Engineer: The target is the conserved repeat domain protein from Saprospira grandis: MQDSSIVVKMEKPRNAAAPTAFTPNNDGNNDRFFIQGDEKVEQVLVFRVYDRWGELVYEGVDLDPNDPQQGWDGSFKGKPMNSGVYAWYAEVLYIDGETAVIKGAVNLLR

The starting nanobody, numbered sequentially, is: QVQLQESGGGLVQAGGSLRLSCAASGNIDDYIVLGWYRQAPGKEREFVAAITNTGGPDYADSVKGRFTISRDNAKNTVYLQMNSLKPEDTAVYYCASILSGYWGQGTQVTVSS

Folding the sequences together gives this model.
Amino acid sequence: MQDSSIVVKMEKPRNAAAPTAFTPNNDGNNDRFFIQGDEKVEQVLVFRVYDRWGELVYEGVDLDPNDPQQGWDGSFKGKPMNSGVYAWYAEVLYIDGETAVIKGAVNLLR
Amino acid sequence: QVQLQESGGGLVQAGGSLRLSCAASGNIDDYIVLGWYRQAPGKEREFVAAITNTGGPDYADSVKGRFTISRDNAKNTVYLQMNSLKPEDTAVYYCASILSGYWGQGTQVTVSS
């Protein structure tokens, strides 16, 4: 009798992402917008946020994932940005040495 | 290569409706946030509405309640339904991709009193 248990090898995707909304109102919850990742994400090489006009309102370089202090607080040049839709871009380094570009959008809610 | 093509503009009486379309070609990843902007003669270009790839809309105060932005990701197309049009809505309307910085060539909307 042949034991033919088929092992399907599934490599888990390397997951880096960001939330679709945050509330930078200084209540201690969702005040910062940052890149989150699983254990395979080593570093966020660049993280940029753009307003509705395509103007850069945040840039971080060589950031740690999952660190709220290494993220955007919803301000630009000392002023809180308006509620609305913002676009973001990140380049992520994985533990295997490969990089990827990820992009998304976030609603800033006040 | 990314291209944005607007359509649906025209002449309409005040109180009327138009539906604008923006067909996007190329890499879908360049269309995370698509928006509509407008420019009337002698005025600066202004924001009208934007929508994310997950359907989150954002509107200028001047159009809230009258305009609706929507998105069909299968067709890679964004729509702007414009109701209760006013002469002040007369402008060239542009579709743009926020992250990639691409702009369409524009479509004229003229609202007669």

Analyst: All structures and binding outcomes here are computed, and none has been checked by experiment.

Engineer: What do D58N and I98P do to the nanobody?

Analyst: Asp58, in CDR2, forms a salt bridge with target Arg52, lies against Gly84 and Val85, and hydrogen-bonds to Val85's backbone. Ile98, in CDR3, also touches Arg52. Predicted binding is far weaker, with no reliable pose. Asparagine removes the charge and proline constrains the loop, so either could be responsible.

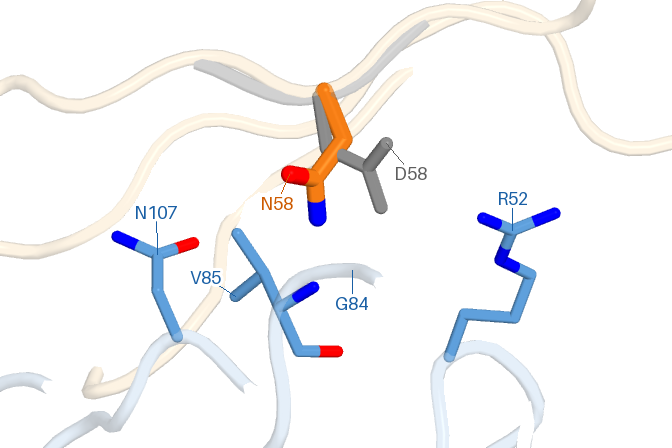
D58N near target Arg52, Gly84, Val85 and Asn107, overlaid on the earlier pose, with old side chains gray, new ones orange and target residues blue. Throughout, dashed lines are the polar contacts of just the one model drawn; the text goes by what most predictions agree on, which may be fewer bonds.

Engineer: What about D29K in CDR1?

Analyst: Asp29 has no consistent target contact. Predicted binding is essentially unchanged. Lysine finds no partner either, so the starting sequence remains the working design.

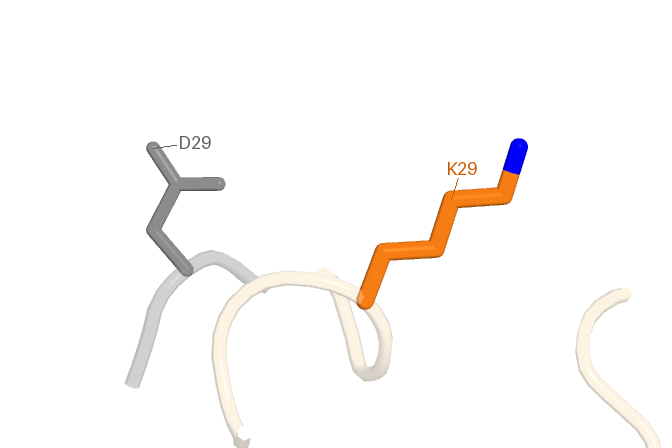
D29K, with no target residue close enough to draw.

Engineer: And V33I with L99D?

Analyst: Val33, in CDR1, rests on target Val85, while Leu99, in CDR3, meets Tyr50, Ala87 and Lys103. The predicted effect is strongly negative, leaving no dependable pose. Burying aspartate's charge is a plausible cause, though the mutations aren't separated.

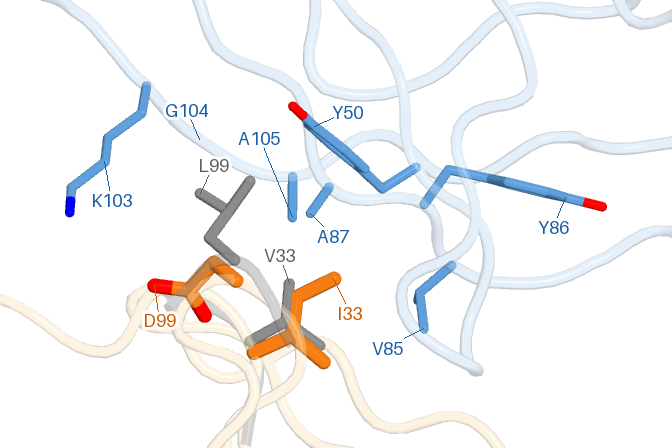
V33I and L99D near target Tyr50, Val85, Ala87 and Lys103.

Engineer: How does T52L fare?

Analyst: The binder's Thr52, in CDR2, sits against target Val85 and Ala105. Predicted binding is much weaker, and the placement becomes uncertain. Leucine adds bulk and removes a hydroxyl, and either might matter.

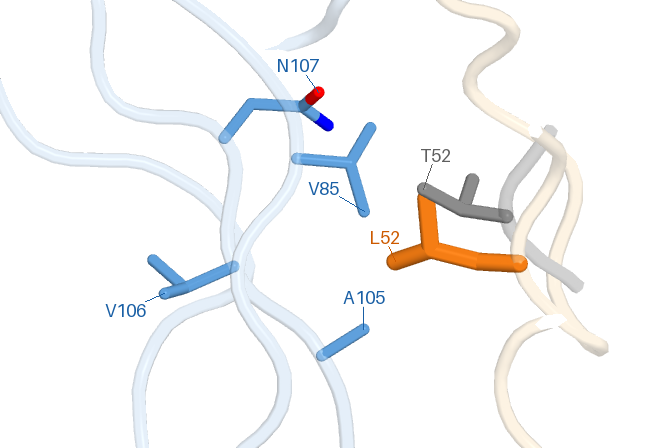
T52L near target Val85, Ala105, Val106 and Asn107.

Engineer: And T52V?

Analyst: This replaces the same threonine beside Val85 and Ala105. Predicted binding is again far weaker, without a trustworthy pose. Valine nearly matches threonine's shape, which suggests the hydroxyl matters, although it makes no evident hydrogen bond to the target.

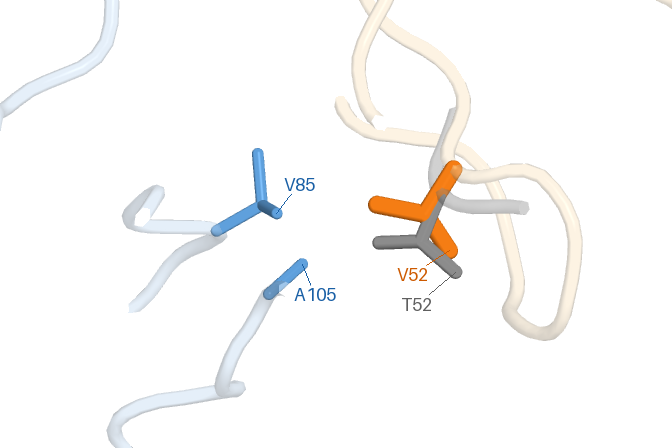
T52V beside target Val85 and Ala105.

Engineer: What happens with V33Y?

Analyst: Val33 touches only target Val85. The predicted effect is positive, and this becomes the working design. Tyrosine reaches Arg52, Val85, Tyr86 and Ala87 and hydrogen-bonds to Val85's backbone. Its ring probably covers strand surface that valine cannot reach. Elsewhere, binder Asp29 gains a salt bridge with Lys103 and Tyr37 settles against Arg52, while Ile32 leaves Ala105.

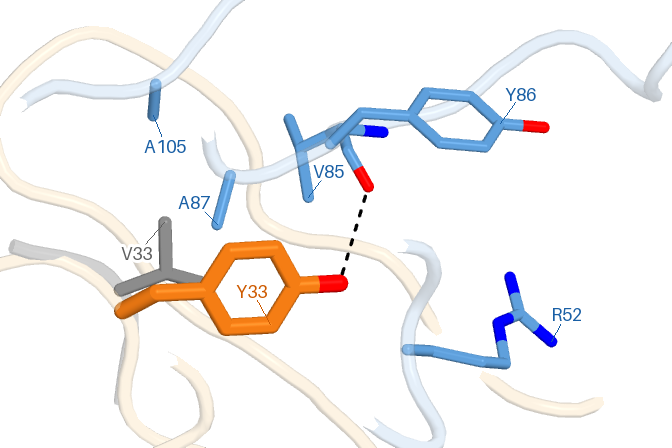
V33Y near target Arg52, Val85, Tyr86 and Ala87.

Engineer: Then Y33S?

Analyst: Tyr33 spans target Arg52 and Val85 through Ala87. With serine, predicted binding is much weaker and no convincing pose emerges. Serine keeps a hydroxyl but presumably lacks the reach and nonpolar surface.

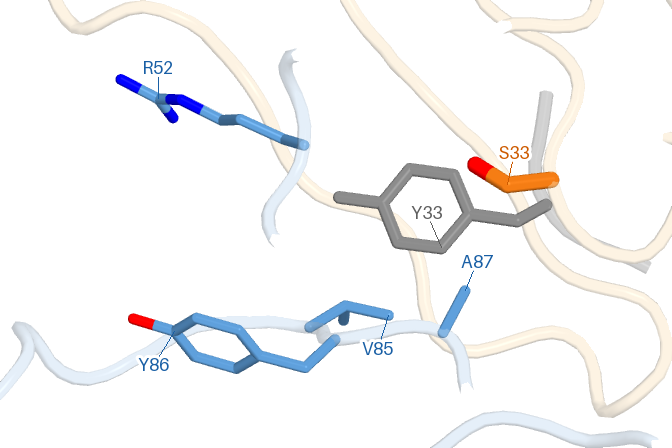
Y33S near target Arg52, Val85, Tyr86 and Ala87.

Engineer: What does a round with P57T and L99F give?

Analyst: Pro57, in CDR2, has no lasting contact, and Leu99 lies against target Tyr50, Ala87 and Lys103. Predicted binding is stronger, so both join the working design. Thr57 grazes Val85, and Phe99 keeps leucine's partners. Binder Ile32 regains Ala105, while Asp29's hold on Lys103 and Tyr37's packing against Arg52 disappear. The ring may fill its site better, but neither mutation can claim the credit alone.

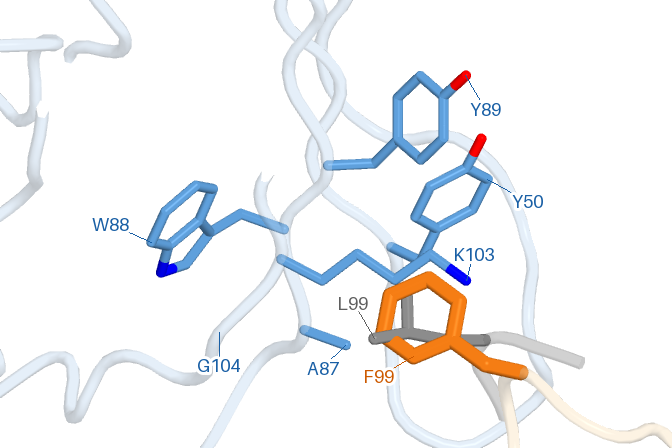
L99F near target Tyr50, Ala87, Trp88 and Lys103.

Engineer: How about A50V and T57V?

Analyst: Binder Ala50 and Thr57, both in CDR2, only brush target Val85. The predicted effect is sharply negative, and the pose is unresolved. Valine might crowd position 50 or disturb the loop at 57, but such light contacts don't settle it.

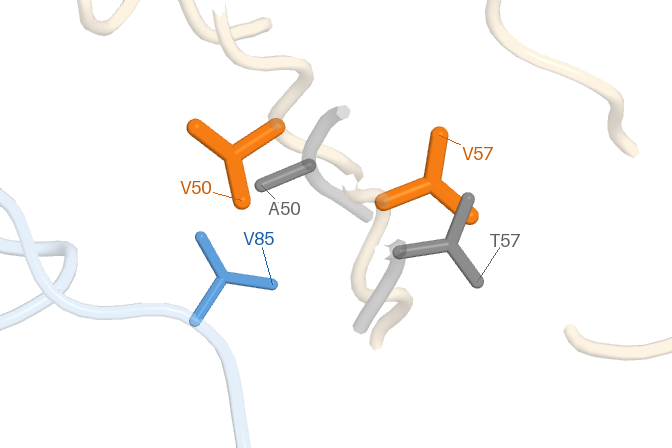
A50V and T57V near target Val85.

Engineer: And Y31L with N53D?

Analyst: Tyr31, in CDR1, has no regular contact, and Asn53, in CDR2, skims target Ala105. Predicted binding is stronger, and the working design takes both. Neither new residue touches the target consistently, so the contacts don't explain the gain.

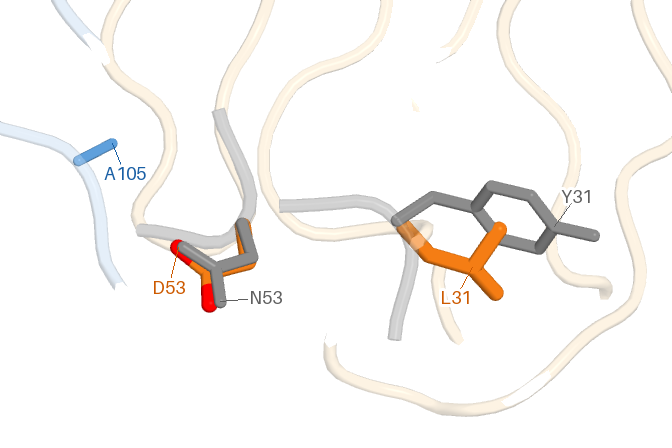
Y31L and N53D, with target Ala105.

Engineer: What about I98K and F99D?

Analyst: Ile98 now lies against target Arg52 and Gly54, and Phe99 against Ala87, Trp88 and Lys103. Predicted binding is far weaker, with no credible pose. Both mutations put charge where nonpolar side chains fitted, a likely cost, though their shares are unknown.

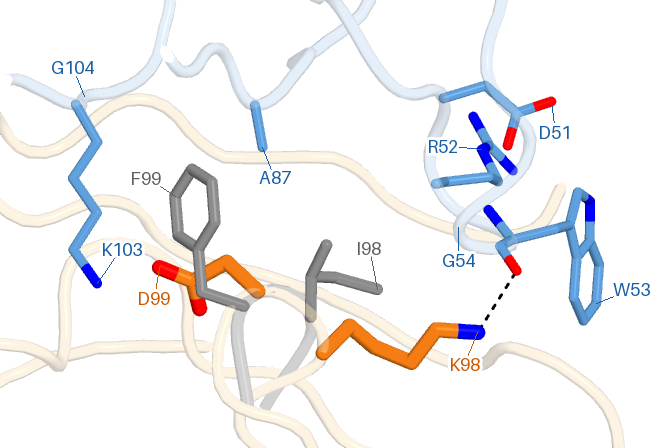
I98K and F99D near target Arg52, Gly54, Ala87 and Lys103.

Engineer: And I98E alone?

Analyst: It replaces the isoleucine beside target Arg52 and Gly54. The predicted effect is heavily negative, and no reliable pose remains. Glutamate could in principle pair with arginine, but this spot seems to need nonpolar packing instead.

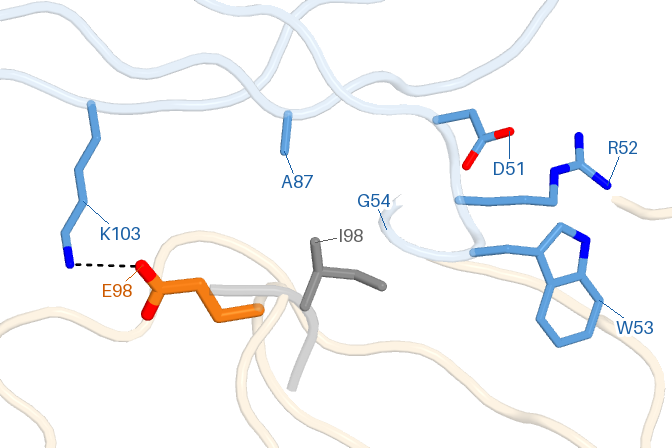
I98E near target Asp51, Arg52, Trp53 and Gly54.

Engineer: What comes of Y33F with F99L?

Analyst: Tyr33 covers target Arg52 and Val85 through Ala87, with its backbone hydrogen bond, and Phe99 meets Ala87, Trp88 and Lys103. Predicted binding is weaker. Phe33 keeps the packing but loses that bond, while Leu99 trades Trp88 for Tyr50. Binder Arg45 picks up Trp53, and Ile98 loses Gly54. The missing hydroxyl, the smaller residue at 99, or both could be responsible.

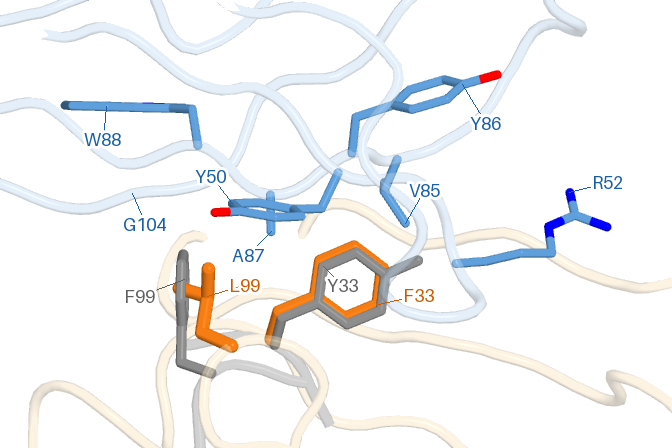
Y33F and F99L near target Tyr50, Arg52, Val85, Ala87 and Trp88.

Engineer: What does L34M do?

Analyst: Leu34, in CDR1, makes no sustained target contact. The predicted effect is neutral, so the working design stands. Methionine is similarly nonpolar and also stays off the target.

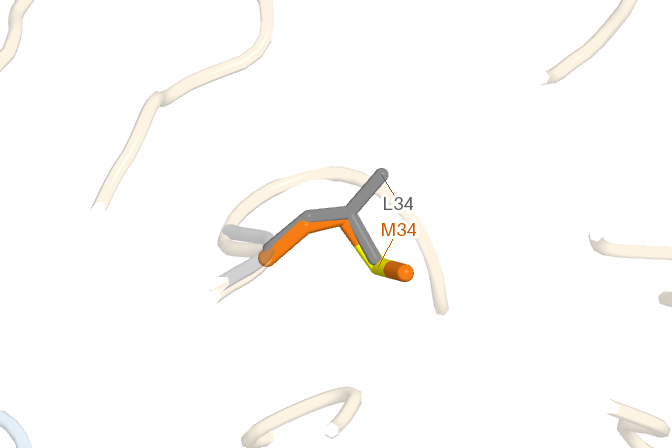
L34M, with no target residue near enough to show.

Engineer: And I32Q with T57R?

Analyst: Ile32, in CDR1, rests on target Lys103 and Gly104, while Thr57 grazes Val85. The predicted effect is negative. Gln32 hydrogen-bonds to Lys103's backbone, Arg57 still only grazes Val85, and binder Phe99 gains Gly104. The new bond may not repay isoleucine's lost packing, though arginine could also contribute.

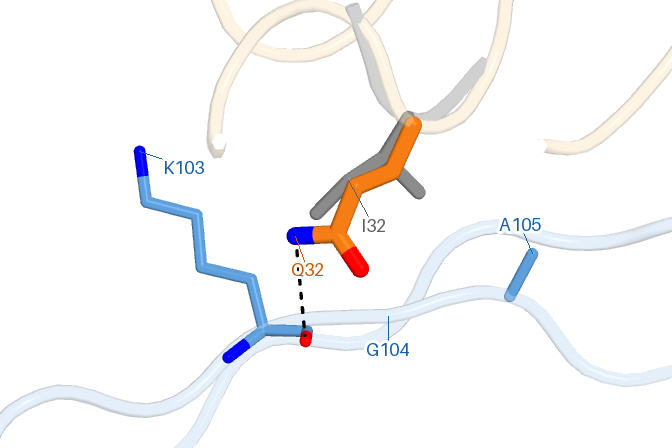
I32Q near target Lys103, Gly104 and Ala105.

Engineer: How do T52F and T57L fare?

Analyst: Binder Thr52 contacts target Val85 and Ala105, and Thr57 lightly touches Val85. Predicted binding is much weaker, with no settled pose. This fits the earlier losses on replacing Thr52, although Leu57's part isn't isolated.

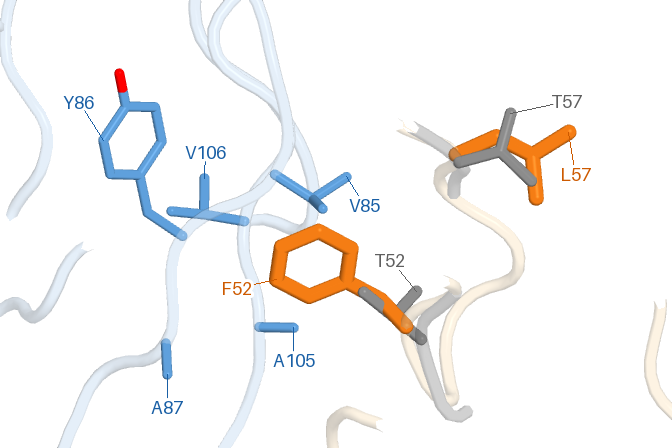
T52F and T57L overlaid on the earlier pose, near target Val85, Tyr86, Ala87 and Ala105.

Engineer: Which design is best overall?

Analyst: The one carrying Y31L, V33Y, N53D, P57T and L99F. Its predicted binding is far stronger than the start's, with a confidently modelled interface: QVQLQESGGGLVQAGGSLRLSCAASGNIDDLIYLGWYRQAPGKEREFVAAITDTGGTDYADSVKGRFTISRDNAKNTVYLQMNSLKPEDTAVYYCASIFSGYWGQGTQVTVSS

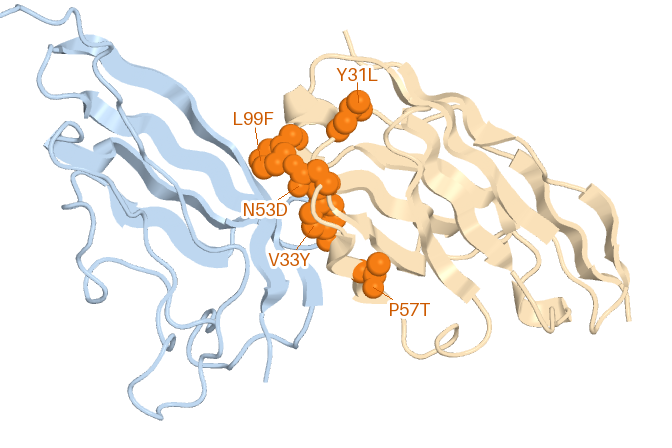
The final complex, with the target pale blue, the binder pale orange and the changed side chains as orange spheres.

Engineer: What does this target want from a binder?

Analyst: The predictions favor covering its strands at Gly84 to Trp88 and Lys103 to Ala105, along with the loop at Arg52 to Gly54. On the binder, they favor tyrosine at 33, for broad packing and a backbone hydrogen bond, and threonine at 52. Nonpolar residues suit 32, 98 and 99, with isoleucine, isoleucine and phenylalanine in the best design. Asp58 pairs with target Arg52, while framework Tyr37 and Phe47 engage Arg52 and Trp53, though none of these is varied alone.

The predictions argue against serine at 33, nonpolar replacements for Thr52 and charge at 98. Charge at 99 also looks unfavorable, though it appears only in paired mutations.